# Fitting an antibody to a Marinobacter antirestriction protein

The starting design is an antibody Fv that sits across the helices and strands of an antirestriction protein from Marinobacter.

Target: MSATAPCLSSAPASVFKFRKAAFPDYLSAYRAEIEQTVFSVMAEWQPQFRGAQWLYLATNSAGFFMEPVINERLKLFNPRNLVAVRADATTAGMALSLVAFTRLGCFTGDPVFYTAYNRLWLDAMDSANANDIKRLIA

Starting design: VH: EVQLQQSGPELVKPGASVKISCKASGYLFIFYYMNWMKQSPEKSLEWIGEIYPNFGKTTDNQKFKAKATLTVDKSSSTAYMQLKSLTSEDSAVYYCARLPLHYWGQGTSVTVSS VL: DIVLTQSPASLAVSLGQRATISCRASESRSENADFALQWYQQKPGQPPKVLIYAASNLLSGVPARFSGSGSGTDFSLNIHPVEEDDIAMYFCQQSVSEPYTFGGGTKLEIK

Here is the predicted structure of the unmutated complex.
Amino acid sequence: MSATAPCLSSAPASVFKFRKAAFPDYLSAYRAEIEQTVFSVMAEWQPQFRGAQWLYLATNSAGFFMEPVINERLKLFNPRNLVAVRADATTAGMALSLVAFTRLGCFTGDPVFYTAYNRLWLDAMDSANANDIKRLIA
Amino acid sequence: EVQLQQSGPELVKPGASVKISCKASGYLFIFYYMNWMKQSPEKSLEWIGEIYPNFGKTTDNQKFKAKATLTVDKSSSTAYMQLKSLTSEDSAVYYCARLPLHYWGQGTSVTVSS
Amino acid sequence: DIVLTQSPASLAVSLGQRATISCRASESRSENADFALQWYQQKPGQPPKVLIYAASNLLSGVPARFSGSGSGTDFSLNIHPVEEDDIAMYFCQQSVSEPYTFGGGTKLEIK
């Protein structure tokens, strides 16, 4: 009987930190607005970016973010704070999503975006690239 | 426009404490880190730490962890830094700022005289 | 901590000539080190004012005679031609790794 994957006794938390998920129910009323805002922030940070597939991801602290499906690092520039970062897709996705929640929170006044921001922020600041995310969103 | 207004100069005795304020306007205070810097005449600028007003969470330069306490009042959009157990080495100009770029307070001079 | 070493500590330059200020980091810590390197100008009684962000990008409104370059651990600020308004202290600053640190400063004077 070949082992078809006994779970290793400990995998690094970073290996299992994020997983594909459905769009979360508590944000579902704003799905179109969230997606459009994420795409708008990406267009600001990388004007040459052309359409890609996007993943919905869940985090350990019940955070949600959208991640572009890409196989290269992105050179991002936030023109509002003049920060540039060379980022992988996950770092980009978390930063884009945090900014989207900030903008939608301000625009709508709905506290659900404060909840979404705070949940994602906890895992983003625990990530290996936390400083890059912090710089982008600052 | 973004403005950071700091409290006025402080003249204090050794062993005392001082609390410096930094009132922010022109932006969404709770979503941006507030940074604090020290500049003494014989030294370069030193980063003391930062606070995220939304949660009150701080990241401190270990050098200043026992000296400085960072807090915020979200309702007044005001950040505070308390310096305690003052000595002559704490005499400096202290700045609040939104880093990395260009929104700095005007500075608060603290003079510790024996 | 990343130590930023500026040289020279003091520099006297004739009007119209070139001033070059060096900033060397003790380590880079990240491929984004150049994007997190700033140059500040500070005049007496004033807070620092950013000139250059991301090692080489001129902030809007800063005269074109200022330029920045470098990557990894070696960075420089160049002023050409030097004008009387450029008398100030100059600092490099990194935000790639906490604690954020500043260079020791360079005093520019006109001789």

Binder residues carry H: for the heavy chain or L: for the light chain, and target residues have no prefix. Numbering runs sequentially along each chain.

CDR-H2 rests on the target's helical residues Tyr114, Tyr117, Asn118 and Trp121, while CDR-L1 follows the strand from Ala84 to Arg86. CDR-H3 touches Asn81 and Val83, and H:Glu50 and L:Glu98 form salt bridges with Lys134.

All structures and binding changes here are computed, not measured. Each mutant is built on the best design so far, called the working design.

## 1. H:Phe55 and L:Tyr53

With H:phenylalanine 55 to tyrosine and L:tyrosine 53 to isoleucine, the complex is predicted to be far less stable. Originally, H:Phe55 rests against Asn118 and Trp121, and the framework residue L:Tyr53 against Phe77 and Leu82. The mutant cannot be placed reliably on the target, so contacts cannot explain the drop.

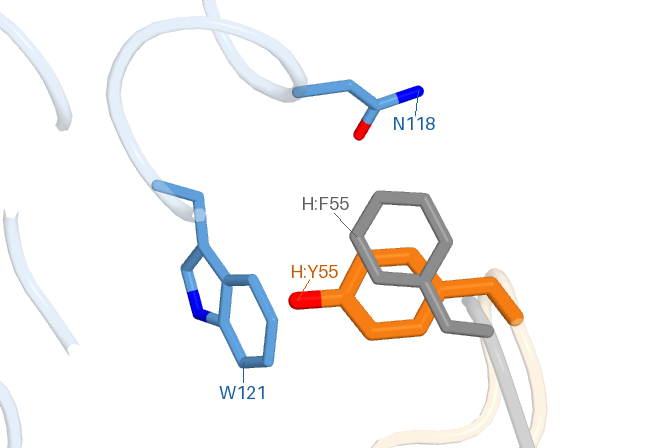
H:phenylalanine 55 to tyrosine, laid onto the earlier pose near Asn118 and Trp121, with the old side chain gray, the new one orange and target residues blue. Dashes in these pictures mark polar contacts in a single prediction; the discussion ignores those that don't recur across predictions.

## 2. H:Tyr33 and L:Tyr100

For H:tyrosine 33 to threonine with L:tyrosine 100 to phenylalanine, predicted affinity is far lower. In the working design, H:Tyr33 lies against Lys134, while L:Tyr100 grazes Asn131 and Lys134. Both substitutions may disturb that lysine's surroundings, but the mutant's pose is too uncertain to tell.

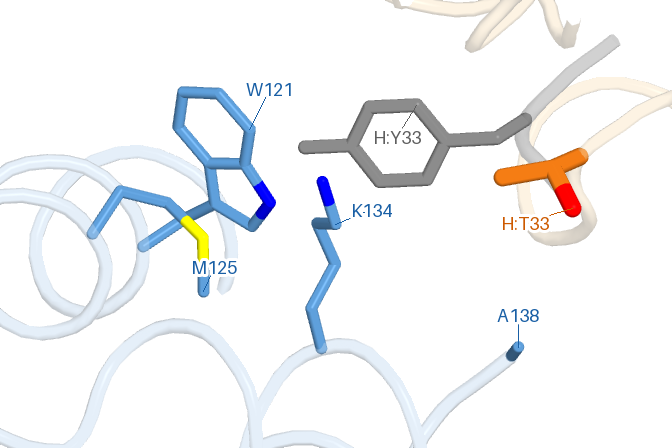
H:tyrosine 33 to threonine, with Trp121, Met125, Lys134 and Ala138.

## 3. H:Asn54 and L:Tyr100

Against the working design, H:asparagine 54 to phenylalanine with L:tyrosine 100 to tryptophan loses heavily on predicted affinity. Phenylalanine cannot reproduce the asparagine's hydrogen bonds to Tyr114 and Asn118, and tryptophan adds bulk near Lys134. Either could matter, but no dependable pose emerges. The starting design stays.

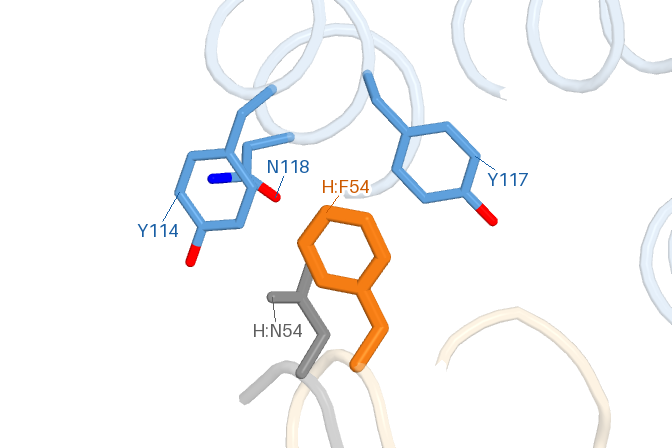
H:asparagine 54 to phenylalanine, with Tyr114, Tyr117 and Asn118.

## 4. H:Leu99 and L:Phe35

If the binder acquires H:leucine 99 to phenylalanine and L:phenylalanine 35 to leucine, the complex is expected to be more stable. In CDR-H3, H:Leu99 only brushes Ala138, whereas the phenylalanine presses against both Arg135 and Ala138, plausibly filling spare room. L:Leu35 gives up Lys75 but keeps the packing along Ala84, Val85 and Arg86 and the backbone hydrogen bond to Arg135. Both substitutions enter the working design, their separate effects unknown.

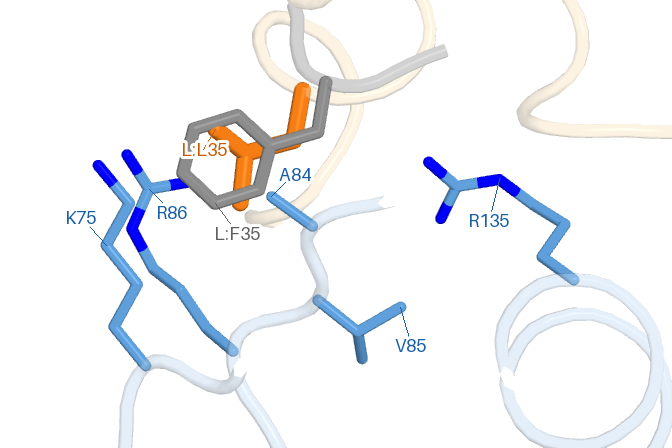
L:phenylalanine 35 to leucine, with Lys75, Ala84, Val85, Arg86 and Arg135.

## 5. H:His102 and L:Leu59

For H:histidine 102 to tyrosine with L:leucine 59 to phenylalanine, modelled affinity is higher. The tyrosine keeps histidine's packing against Leu82 and adds a hydrogen bond to its backbone. From CDR-L2, the phenylalanine turns a glancing contact with Leu82 into real packing. Enclosing this hydrophobic side chain may outweigh the lost contact between H:Pro100 and Asn81. Both substitutions are kept.

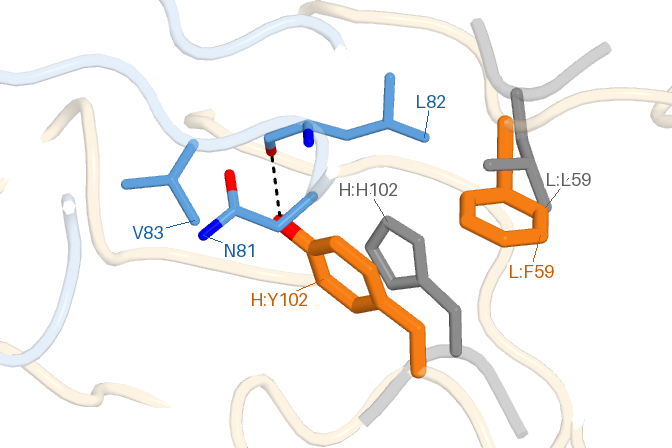
H:histidine 102 to tyrosine and L:leucine 59 to phenylalanine, with Asn81, Leu82 and Val83.

## 6. H:Phe31 and H:Tyr32

Against the working design, H:phenylalanine 31 to leucine with H:tyrosine 32 to asparagine wins on predicted affinity. These CDR-H1 positions actually touch less afterwards: H:Leu31 keeps Tyr117 but loses Thr102, and H:Asn32 hardly reaches Ala138. Nearby, H:Tyr52 gains a hydrogen bond to Trp121. Smaller side chains may let the neighboring loop settle, though the contacts offer only a partial explanation. Both substitutions carry forward.

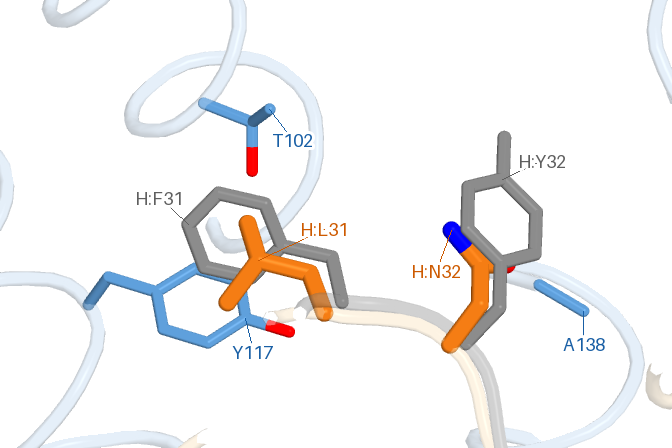
H:phenylalanine 31 to leucine and H:tyrosine 32 to asparagine near Thr102, Tyr117 and Ala138, with the old binder laid onto the new pose.

## 7. H:Leu31 and H:Asn54

With H:leucine 31 to glutamine and H:asparagine 54 to valine, the complex is predicted to be less stable. Glutamine only skims Thr102 and Tyr117, losing leucine's packing on the latter. Valine touches Tyr114 but cannot replace the hydrogen bonds to Tyr114 and Asn118, and H:Tyr52 loses its bond to Trp121. New packing of H:Phe55 against Tyr114 and Tyr117 apparently falls short of compensating.

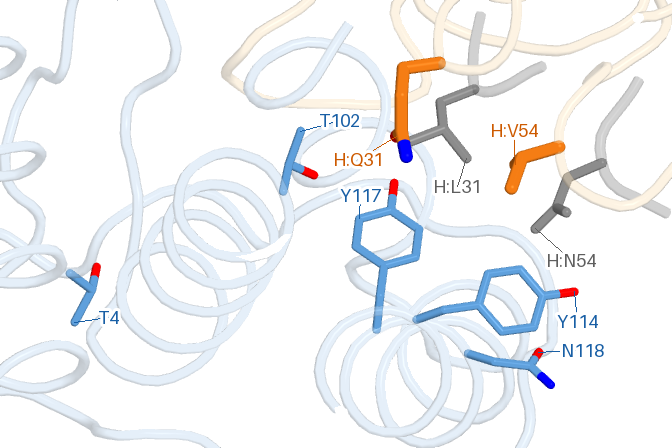
H:leucine 31 to glutamine and H:asparagine 54 to valine, with Thr102, Tyr114, Tyr117 and Asn118.

## 8. H:Phe55 and H:Phe99

For H:phenylalanine 55 to leucine with H:phenylalanine 99 to tyrosine, computed affinity is lower. H:Leu55 holds Trp121 but no longer reaches Asn118. H:Tyr99 meets Lys134, Arg135 and Ala138 just as phenylalanine does. The cost could lie in reduced packing or in burying a hydroxyl without a partner, and the contacts do not settle which.

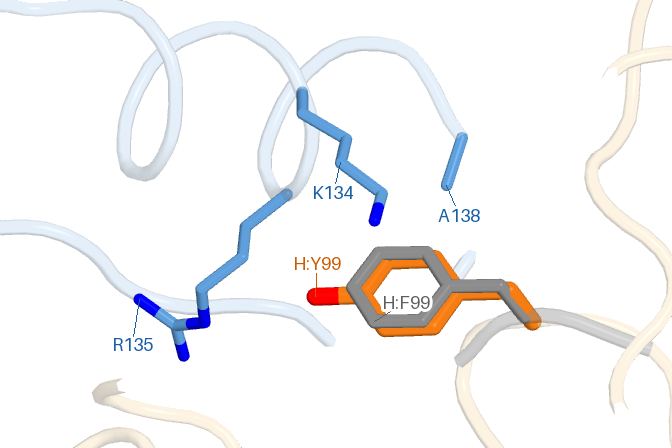
H:phenylalanine 99 to tyrosine, with Lys134, Arg135 and Ala138.

## 9. H:Tyr52 and L:Glu98

Compared with the working design, H:tyrosine 52 to serine with L:glutamate 98 to aspartate loses on predicted affinity. Serine still touches Trp121 but drops the hydrogen bonds to Tyr117 and Trp121. Aspartate, one carbon shorter than glutamate, loses the salt bridge to Lys134. Packing also lapses between H:Leu31 and Tyr117, L:Ala36 and Arg135, and L:Tyr53 and Phe77, suggesting a wider loosening.

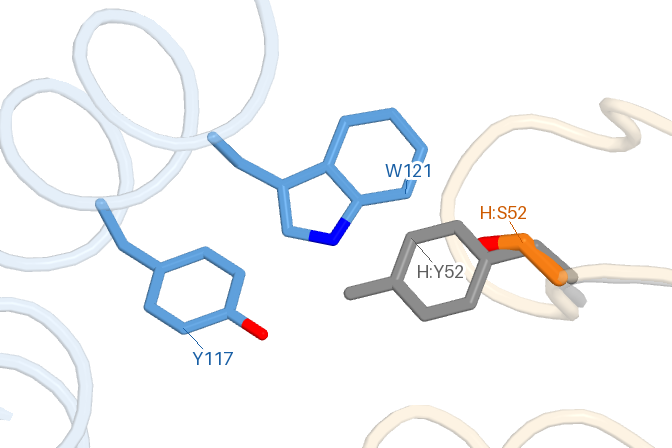
H:tyrosine 52 to serine, with Tyr117 and Trp121.

## 10. H:Leu31 and H:Phe55

Given H:leucine 31 to tyrosine and H:phenylalanine 55 to serine, the complex is expected to be about as stable as before. H:Tyr31 reaches Thr102 as well as Tyr117. H:Ser55 keeps Trp121 but loses Asn118, and H:Tyr52 loses its hydrogen bond to Trp121. Gains and losses may cancel, and the working design is unchanged.

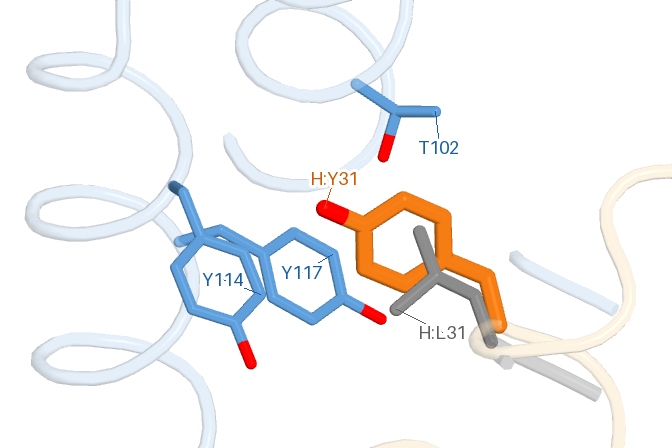
H:leucine 31 to tyrosine, with Thr102, Tyr114 and Tyr117.

## 11. L:Asn32 and L:Asp34

For L:asparagine 32 to aspartate with L:aspartate 34 to glutamine, predicted affinity is lower. L:Asp32 forms salt bridges with Arg73 and Arg86, but gives up Val85 and the hydrogen bonds to Asp132 and the Arg86 backbone. Glutamine loses position 34's salt bridge to Arg86, and packing by L:Leu35 and L:Ala36 thins. Asparagine can donate hydrogen bonds where aspartate cannot, which may matter more here than added charge pairing.

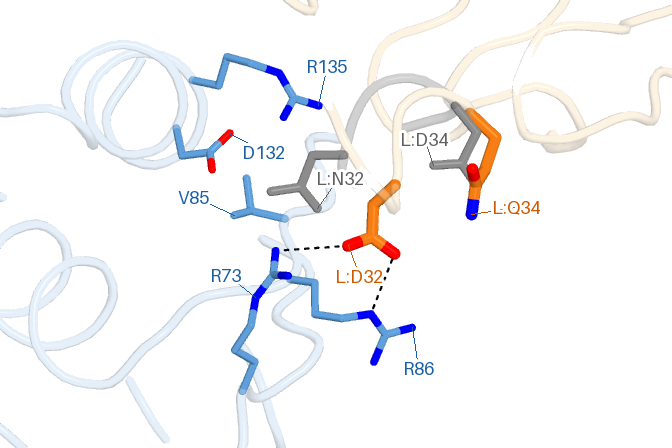
L:asparagine 32 to aspartate and L:aspartate 34 to glutamine, with Arg73, Val85, Arg86, Asp132 and Arg135.

## 12. H:Tyr52 and H:Phe99

Against the working design, H:tyrosine 52 to lysine with H:phenylalanine 99 to leucine loses on modelled affinity. Lysine keeps the hydrogen bond to Tyr117 and still touches Trp121, but no longer bonds to it. Leucine lets go of Arg135, as does L:Ala36. Other contacts come and go, but the result fits a preference for rings at one or both positions.

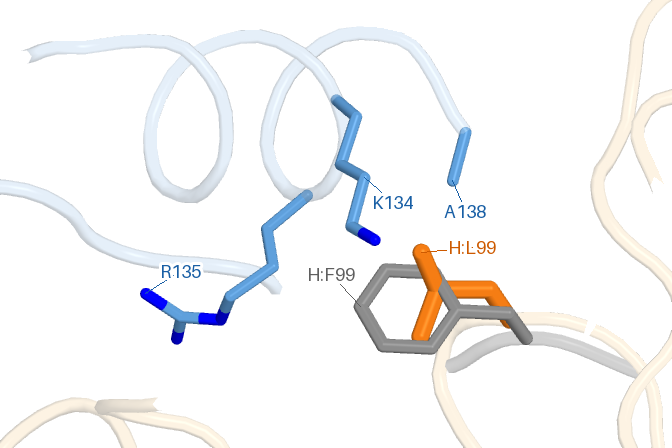
H:phenylalanine 99 to leucine, with Lys134, Arg135 and Ala138.

## 13. H:Tyr33 and L:Tyr53

With H:tyrosine 33 to valine and L:tyrosine 53 to glutamine, the complex is predicted to be less stable. Valine loses the ring's contact with Lys134. Glutamine keeps Leu82 and hydrogen bonds to its backbone, but leaves Phe77. The new bond seems too little to replace the lost aromatic packing, although H:Tyr52 and L:Asn32 also shed contacts.

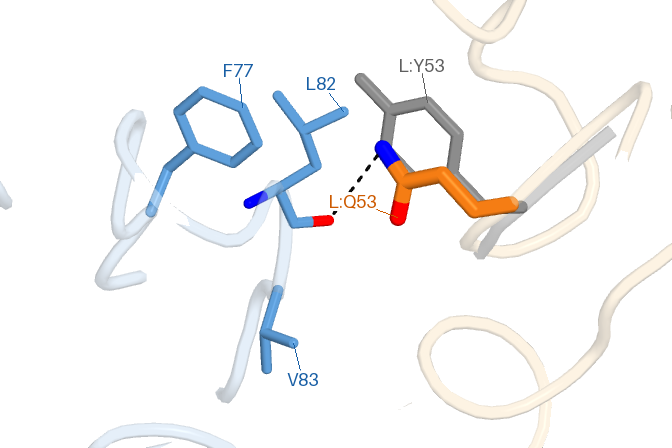
L:tyrosine 53 to glutamine, with Phe77, Leu82 and Val83.

## 14. H:Tyr52 and L:Glu31

For H:tyrosine 52 to aspartate with L:glutamate 31 to serine, computed affinity is far lower. Aspartate bonds to Tyr117 but loses Trp121 entirely. The pose shifts, and H:Asn54 and H:Phe55 part from Asn118. L:Ser31 keeps the backbone hydrogen bond to Arg86 and adds a bond to Arg73, so the heavy-chain substitution looks the likelier cause, though it is not tested alone.

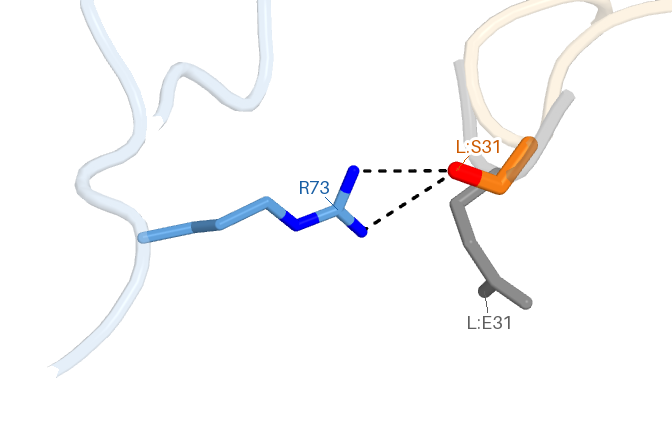
L:glutamate 31 to serine, with Arg73.

## 15. L:Leu35 and L:Ala36

Set against the working design, L:leucine 35 to tyrosine with L:alanine 36 to methionine loses by a wide margin on predicted affinity. Tyrosine keeps neither leucine's packing from Ala84 to Arg86 nor its backbone bond to Arg135. Methionine touches Arg135 as alanine does, while H:Pro100 loses Val83. Since phenylalanine fits position 35 in the starting design, the added hydroxyl or the pair's combined bulk is a likelier problem than the ring itself.

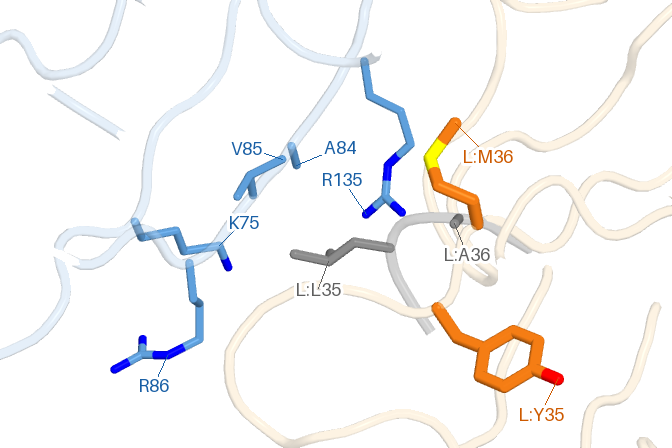
L:leucine 35 to tyrosine and L:alanine 36 to methionine, with Lys75, Ala84, Val85, Arg86 and Arg135.

## 16. H:Tyr33 and H:Glu50

If the binder acquires H:tyrosine 33 to aspartate and H:glutamate 50 to serine, the modelled complex is about as stable as before. Serine loses the salt bridge to Lys134, and aspartate forms one in place of tyrosine's packing. The acidic partner can apparently move between loops. H:Tyr52 loses its hydrogen bonds, while H:Phe55 gains Leu122. The pair is not adopted.

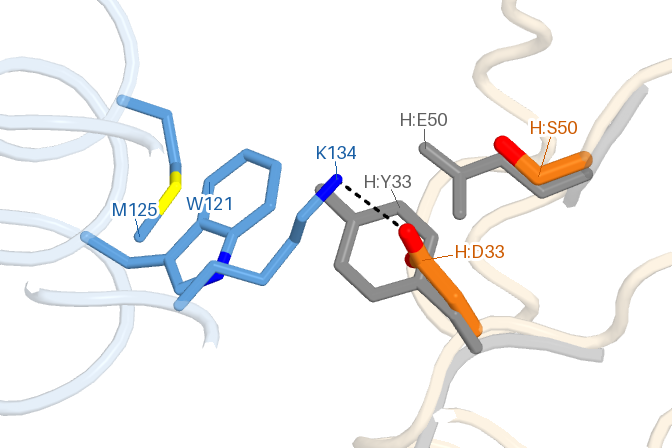
H:tyrosine 33 to aspartate and H:glutamate 50 to serine, with Trp121, Met125 and Lys134.

## 17. H:Pro100 and L:Glu98

For H:proline 100 to threonine with L:glutamate 98 to aspartate, predicted affinity is similar. Threonine only grazes Val83, where proline packs. Aspartate again loses Lys134, and H:Tyr52 loses its bond to Tyr117. The contacts do not explain why this costs so little, but the tie suggests that mutant 9 suffers mainly from its H:Ser52. The working design stays.

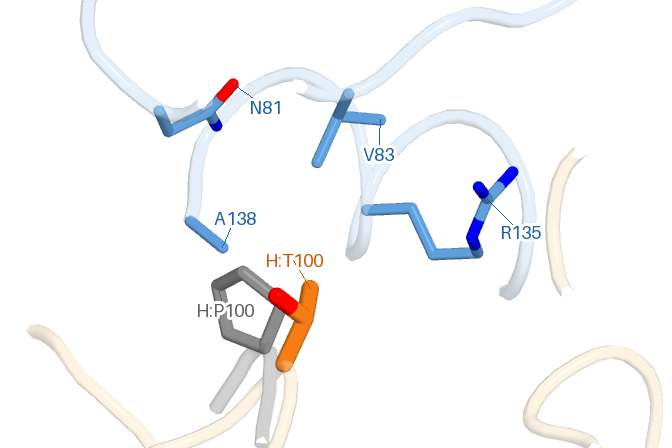
H:proline 100 to threonine, with Asn81, Val83, Arg135 and Ala138.

## The resulting design

The best design is mutant 6, predicted to bind far better than the start, with a confidently modelled interface. It combines H:Phe99 and L:Leu35, H:Tyr102 and L:Phe59, and H:Leu31 and H:Asn32.

Final design: VH: EVQLQQSGPELVKPGASVKISCKASGYLFILNYMNWMKQSPEKSLEWIGEIYPNFGKTTDNQKFKAKATLTVDKSSSTAYMQLKSLTSEDSAVYYCARFPLYYWGQGTSVTVSS VL: DIVLTQSPASLAVSLGQRATISCRASESRSENADLALQWYQQKPGQPPKVLIYAASNLFSGVPARFSGSGSGTDFSLNIHPVEEDDIAMYFCQQSVSEPYTFGGGTKLEIK

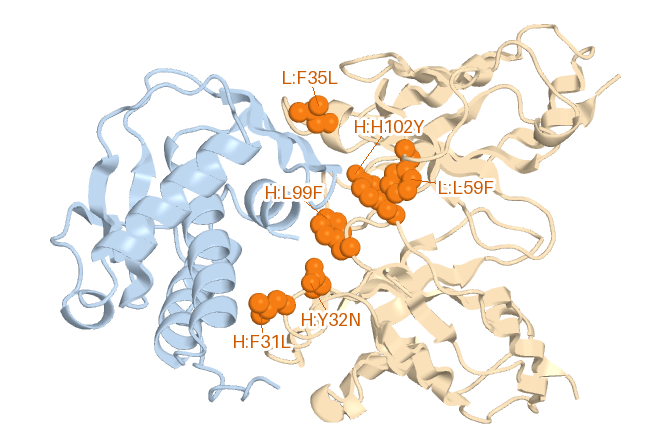
The final complex, with the target pale blue, the binder pale orange and side chains that differ from the start as orange spheres.

## What this target wants

Because substitutions come in pairs, preferences at single positions are inferences. Along the strands, the predictions favor aromatic residues around Leu82, supplied by H:Tyr102, L:Tyr53 and L:Phe59. Near Arg86, they favor a neutral amide at L:32, an acid at L:34, and leucine at L:35 beside a small L:36.

On the helices, they favor tyrosine at H:52 against Trp121, asparagine at H:54 for Tyr114 and Asn118, and phenylalanine at H:99 against Arg135 and nearby Ala138. The ring of H:Tyr52 may matter more than its hydrogen bonds, which disappear in mutants that tie. Lys134 is well served by H:Glu50 beside H:Tyr33, or about equally by moving the acid to H:33. Leucine and asparagine are preferred to the original pair of rings at H:31 and H:32, while H:31, H:55, H:100 and L:98 allow some variation.

The predictions argue against small or charged residues at H:52, hydrophobic ones at H:54, removing the ring at L:53, and enlarging L:35 and L:36 together. They also warn that a new salt bridge or hydrogen bond may not pay for the packing it displaces.